# Varying a minibinder against a MurR/RpiR family regulator

The target sequence comes from a MurR/RpiR family transcriptional regulator of Enterobacterales: DESSPPEPPPEILNMLTMVNTQALQQLAMQTSSDDLERAVALLGEAENIYVIGLRRSFSVASYLTYALRHLDRKAFLIDGLGGMFTEQLSLVGPKDVVVAVSFSPYA

The starting design is a minibinder of 71 residues: MDDELDPSGLTLRERRRLARVLGALLDRAAVEDPDFVIGVFRKPDDEPILLPVASDAVADITREVHRADRQ

The site combines an exposed strand with a largely hydrophobic helical surface. Binder residues 35 to 41 form backbone hydrogen bonds along the target from Val98 to Ser104, while the binder's first helix lies against target Leu36, Val40, Leu43 and Leu71. Its second helix starts out beside target Tyr63, Ala67 and His70.

All the complexes here are computed models, so every outcome is a prediction rather than a measurement. Each variant makes one swap in the template, meaning the best binder so far, and is judged against it.

1. Does P44D make the binder stick better to the target? Result: yes, predicted binding improves, and this variant becomes the template. The loop proline only grazes target Met15 and Met18, and aspartate has no lasting contact at all. The binder shifts, however, bringing its Val40 against target Ala39 and Val99 and letting its Lys43 hydrogen-bond to the backbone of target Val92. Removing the rigid proline may let the loop and adjoining strand settle.

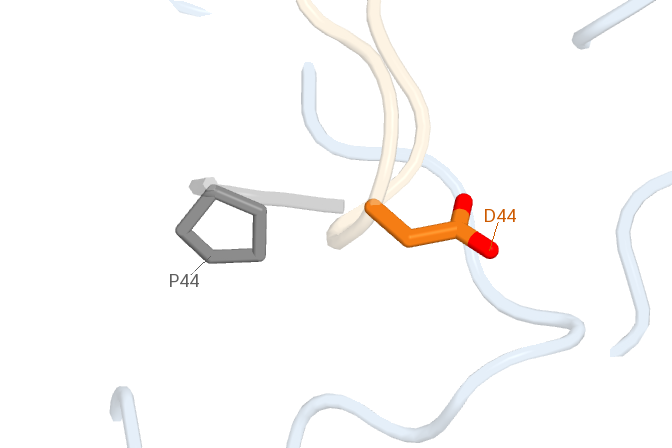
P44D, with the old binder laid onto the new pose, the old side chain gray and the new one orange; target residues, blue in other close-ups, are too distant to draw. Only one of the repeated predictions is pictured each time, with dashes for its possible hydrogen bonds; the text counts only contacts that most of the models share.

2. Is the L25T variant worth pursuing? Result: yes, it is predicted to bind far better, and it becomes the template. In the first helix, Leu25 rests on target Val60, Tyr63 and Leu64, whereas threonine keeps only Tyr63 and Leu64. Binder Ser8 also picks up target Glu45. Leucine usually suits a hydrophobic patch, but here it may be too bulky for the helix to sit comfortably.

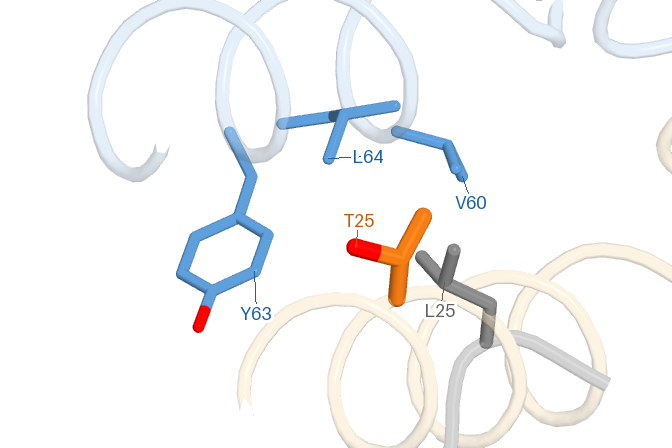
L25T beside target Val60, Tyr63 and Leu64, with the old binder laid onto the new pose.

3. Does T25Y tend to improve or spoil binding? Result: it spoils predicted binding badly, so Thr25 stays. Where threonine sits against target Tyr63 and Leu64, tyrosine merely brushes them and Val60. The binder moves, its Val21 leaving target Ala67 and its Ala24 leaving Tyr63. The ring probably lacks room and displaces the helix.

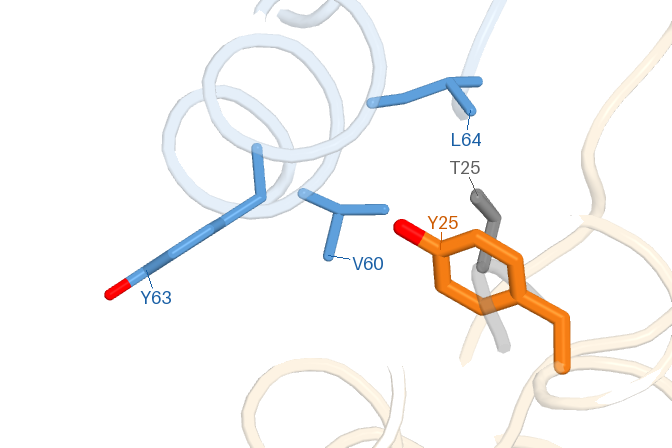
T25Y beside target Val60, Tyr63 and Leu64.

4. Could R15F strengthen the binder's hold? Result: no, predicted binding falls sharply, and the template stands. Arg15, in the first helix, makes only glancing contact with target Val40. The phenylalanine variant cannot be placed reliably on the target, so contacts do not explain the loss.

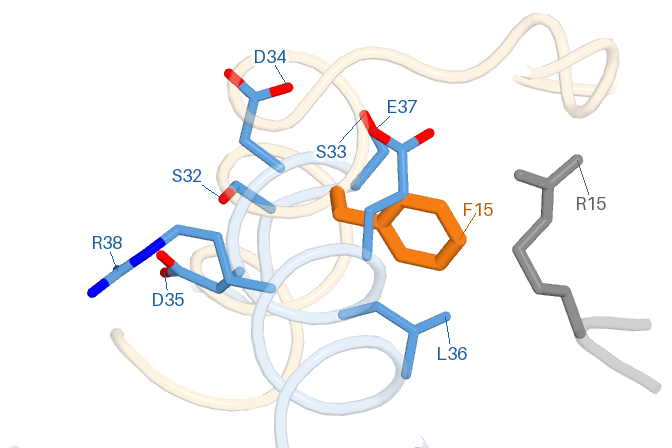
R15F laid onto the earlier design's pose, near target Ser32 through Arg38.

5. How does A29Y change binding? Result: it erodes predicted binding, and Ala29 stays. This first-helix alanine touches target Val60, and tyrosine reaches Phe103 as well. But the binder shifts, with its Ala24 and Arg28 losing target Tyr63 and its Ile38 losing target Val101. The ring's extra reach seems to cost its neighbours their fit.

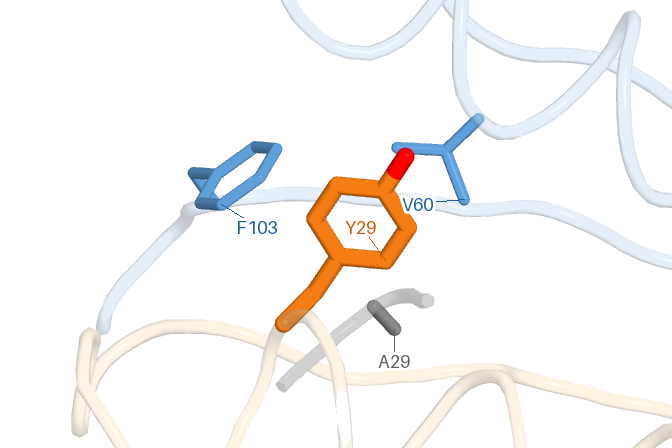
A29Y beside target Val60 and Phe103.

6. Does K43E make the binder stick better? Result: no, predicted binding stays roughly where it was, and the template is kept. Loop residue Lys43 forms a salt bridge with target Glu11, hydrogen-bonds to the Val92 backbone and lies against Gly93 and Pro94. Glutamate only skims Val92, Gly93 and Pro94. The lost polar bonds may be worth little, as is common where water competes for them.

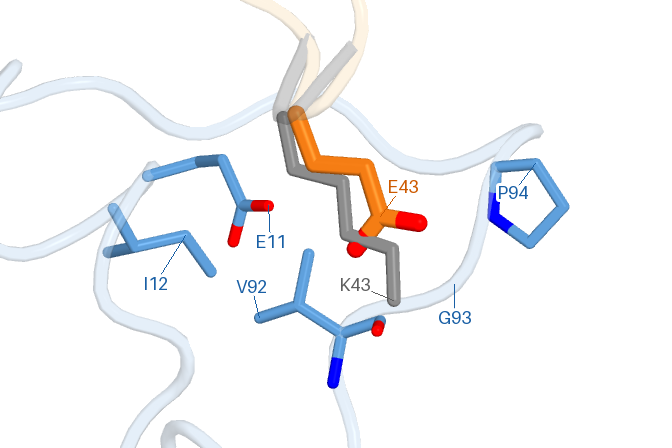
K43E among target Glu11, Ile12, Val92, Gly93 and Pro94.

7. Is K43A worth pursuing? Result: not for binding, which is about unchanged in the model, so Lys43 stays. Alanine gives up the lysine's salt bridge and hydrogen bond and touches target Ile12 instead. With positive, negative and neutral residues faring alike, charge here appears unimportant.

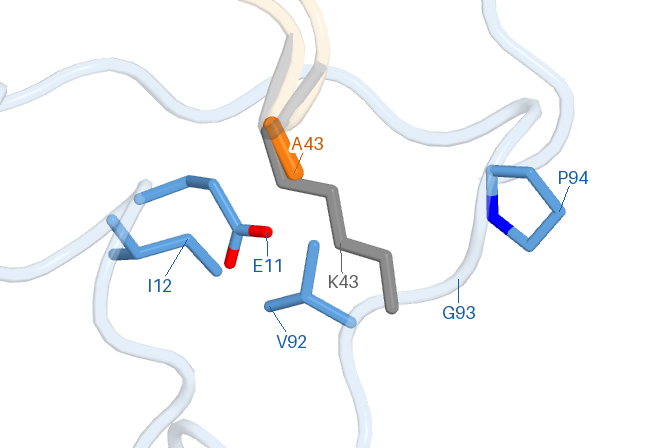
K43A among target Glu11, Ile12, Val92, Gly93 and Pro94.

8. Does G39V improve or spoil binding? Result: it is predicted to do neither, and is not carried forward. Both residues, in the binder's first strand, form a backbone hydrogen bond with target Ala100. Valine adds contact with target Val19, but the preserved backbone pairing is probably what matters.

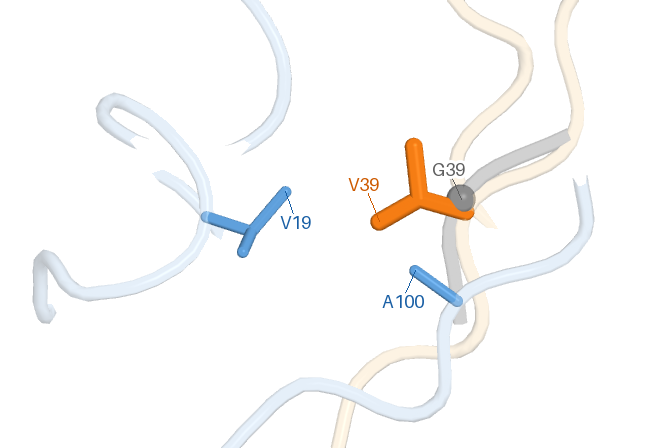
G39V beside target Val19 and Ala100.

9. Could V58T boost binding? Result: no, binding is expected to stay level, and Val58 remains. In the template this second-helix valine has no persistent partner on the target. Threonine, similar in shape but polar, meets target Ala23 and Gln26, and binder Glu14 gains a salt bridge with target Arg73. Added contacts evidently need not improve a prediction.

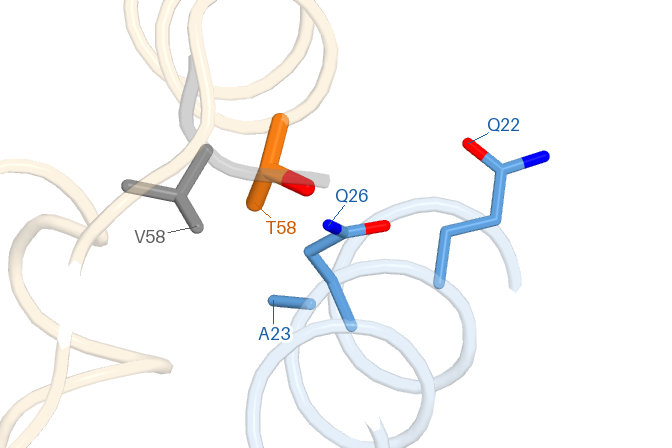
V58T near target Gln22, Ala23 and Gln26, with the old binder laid onto the new pose.

10. What does F41M do to binding? Result: it leaves predicted binding much as it is, and Phe41 stays. Methionine loses the ring's packing against target Met15 and Val98 but keeps the strand's backbone hydrogen bond to Val98. Binder Lys43 gains a backbone bond with target Asp96, which may offset the loss.

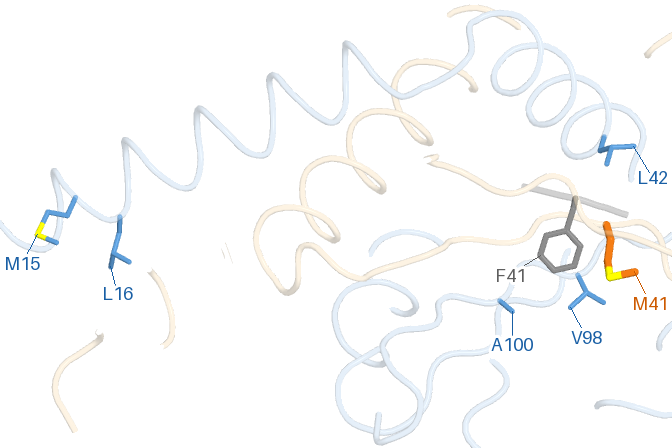
F41M among target Met15, Leu16, Leu42, Val98 and Ala100.

11. Does R28Y help the binder stick? Result: no, modelled binding is about the same, so the template holds. From the first helix, Arg28 leans on target Tyr63. Tyrosine keeps that contact, adds Val60 and hydrogen-bonds to Ser59. The position seems to have room for a ring, though the contacts do not explain why nothing is gained.

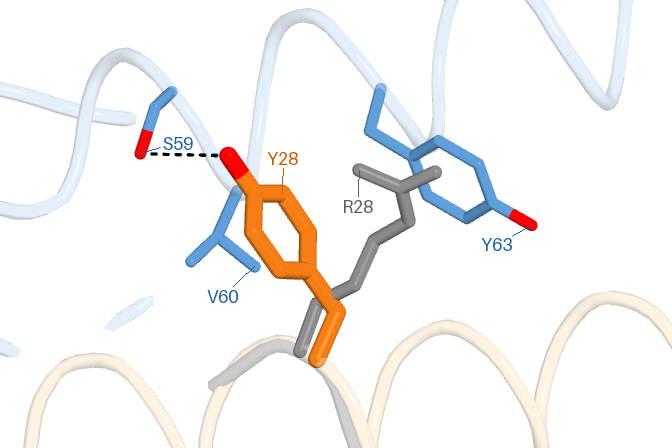
R28Y beside target Ser59, Val60 and Tyr63.

12. Is the S8T variant worth taking further? Result: not for predicted binding, which is essentially unchanged, and Ser8 stays. Either residue in this binder loop rests against target Glu45, and threonine's extra methyl group finds no new partner.

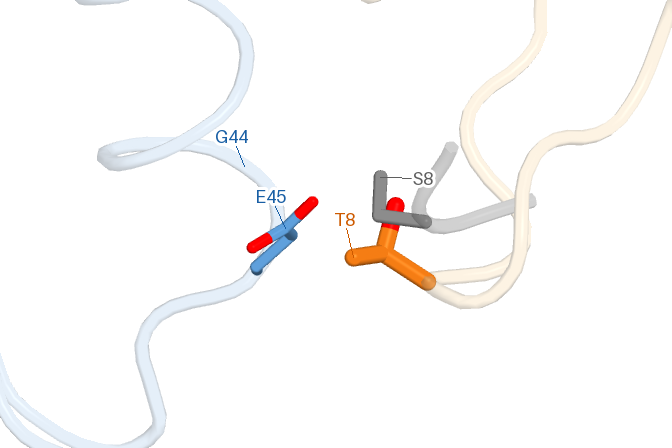
S8T beside target Gly44 and Glu45.

13. Does T62V tend to help or harm binding? Result: neither, by prediction, so Thr62 is kept. The swap replaces a hydroxyl with a methyl in the second helix. Neither side chain keeps hold of the target, which is probably why the change matters so little.

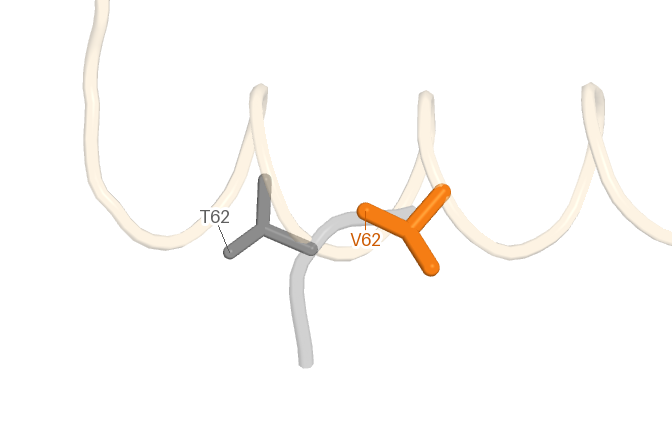
T62V, with the old binder laid onto the new pose and no target residue near enough to draw.

14. Could D69V tighten the binder's hold? Result: yes, it is predicted to boost binding, and this variant becomes the template. Asp69, in the second helix, hydrogen-bonds to target His70 in the starting design but by now has no stable contact. Valine settles against target Leu89, Val92 and Val98. These hydrophobic side chains likely welcome a nonpolar partner, whereas burying a carboxylate among them would be costly.

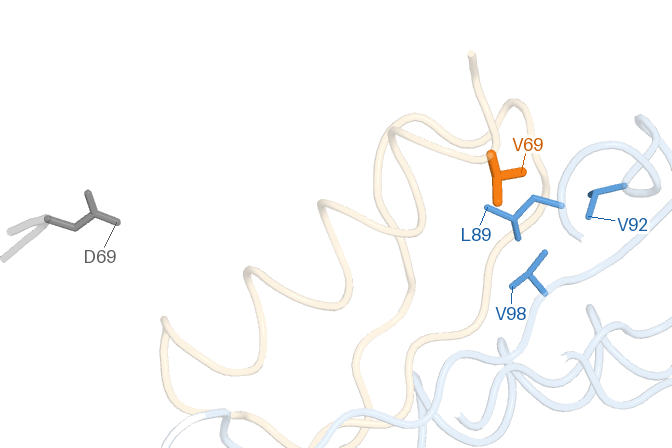
D69V beside target Leu89, Val92 and Val98, with the old binder laid onto the new pose.

15. How does A24E affect binding? Result: it weakens predicted binding, and Ala24 stays. Both residues touch target Tyr63 from the first helix, but with glutamate present, binder Thr25 loses its own contact with that tyrosine. The longer, charged side chain may disturb a close fit around the ring.

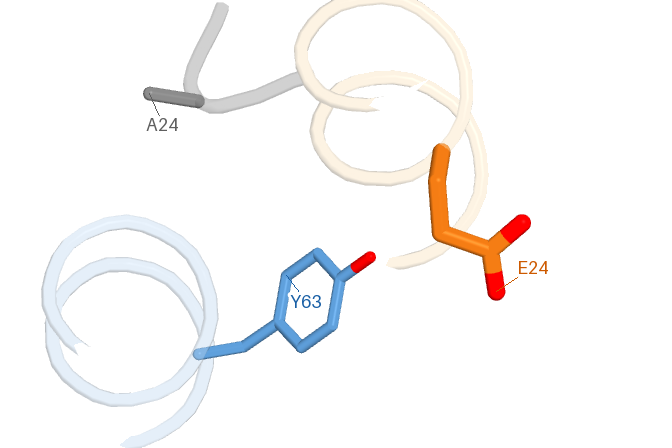
A24E beside target Tyr63, with the old binder laid onto the new pose.

16. Does T25L, a return to the starting residue, make the current template stick better? Result: no, predicted binding is far worse, and Thr25 stays. Leucine again adds target Val60 to Tyr63 and Leu64, but binder Ala24 and Arg28 lose Tyr63, and binder Val21 loses target Leu71. Leucine and tyrosine together suggest that bulk at position 25 pushes neighbouring residues off the target.

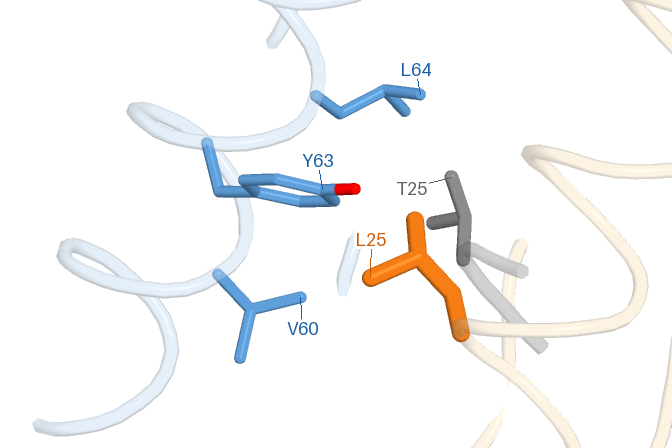
T25L beside target Val60, Tyr63 and Leu64.

17. Is R42L worth pursuing? Result: no, it is predicted to bind worse and is dropped. Binder Arg42, just past the first strand, lies against target Leu42, and so does the leucine replacing it. The contacts do not account for the decline.

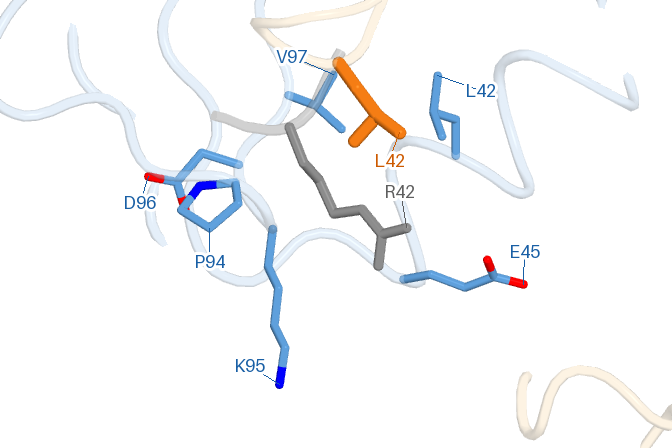
R42L near target Leu42, Glu45 and Pro94 through Val97.

18. Does I61A improve or spoil binding? Result: it improves predicted binding and joins the template. In the second helix, Ile61 presses on target Ser102, which alanine hardly reaches. Because Ser102 also pairs with the backbone of binder Val37, trimming the side chain may relieve crowding beside the paired strands.

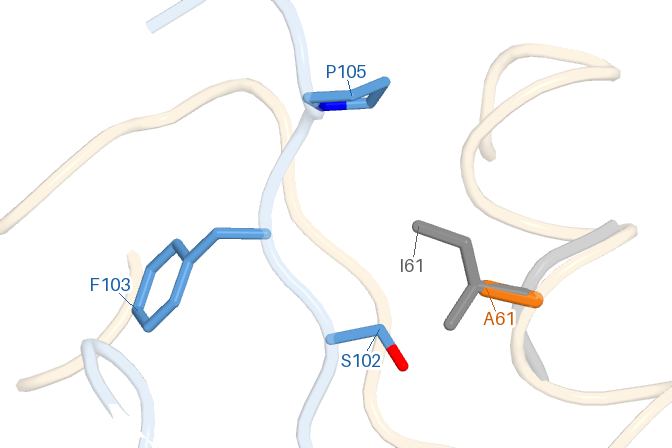
I61A near target Ser102, Phe103 and Pro105.

19. Could L18Q boost binding? Result: no, it is expected to reduce binding greatly, and Leu18 stays. This first-helix leucine nestles among target Val40, Leu43, Leu71 and Arg73. Glutamine trades that packing for a hydrogen bond to Arg73, apparently a poor exchange in so hydrophobic a spot.

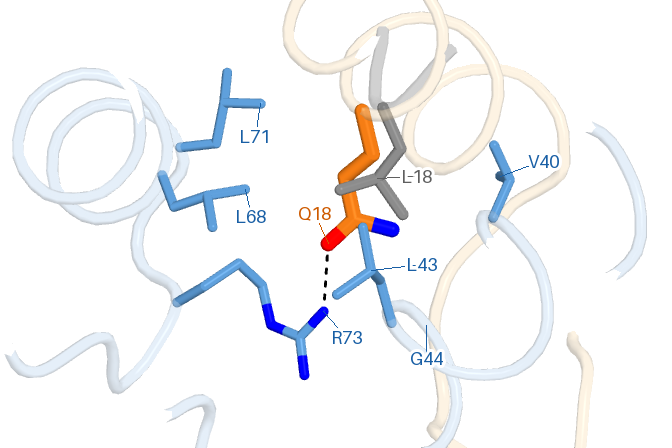
L18Q among target Val40, Leu43, Gly44, Leu68, Leu71 and Arg73.

The best design overall is variant 18, which carries P44D, L25T, D69V and I61A. It is predicted to bind far better than the starting design, and its interface is modelled with confidence.

Its sequence is: MDDELDPSGLTLRERRRLARVLGATLDRAAVEDPDFVIGVFRKDDDEPILLPVASDAVADATREVHRAVRQ

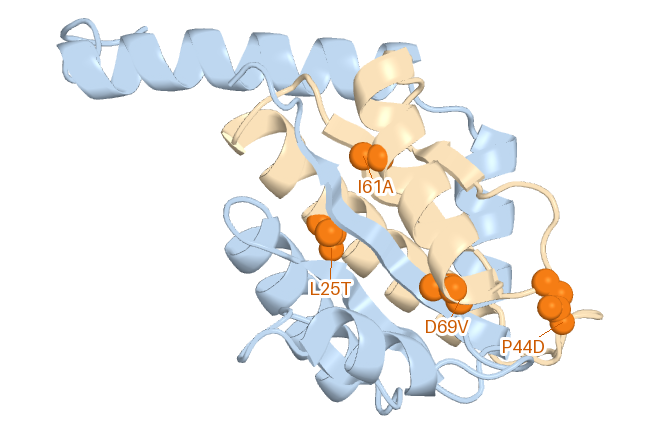
The whole final complex, with the target pale blue, the binder pale orange and the side chains that differ from the start as orange spheres.

What does this target want from a binder? The predictions favor a closely seated first helix, with hydrophobic Leu18 against target Val40, Leu43 and Leu71. Where that helix crosses target Val60, Tyr63 and Leu64, they favor small side chains: alanine at binder positions 24 and 29 and, above all, threonine at 25. Alongside it, the binder's first strand pairs with target Val98, Ala100 and Ser102 through its backbone, and tolerates the side-chain changes tried at 39 and 41.

In the second helix, the predictions favor a small residue at 61 and a nonpolar one at 69, facing target Leu89, Val92 and Val98. In the loop after the first strand, they prefer aspartate to proline at 44 and are indifferent to charge at 43. The changes they argue against are polar glutamine at 18, glutamate at 24, bulky side chains at 25 or 29, and the hydrophobic replacements tried for binder Arg15 and Arg42.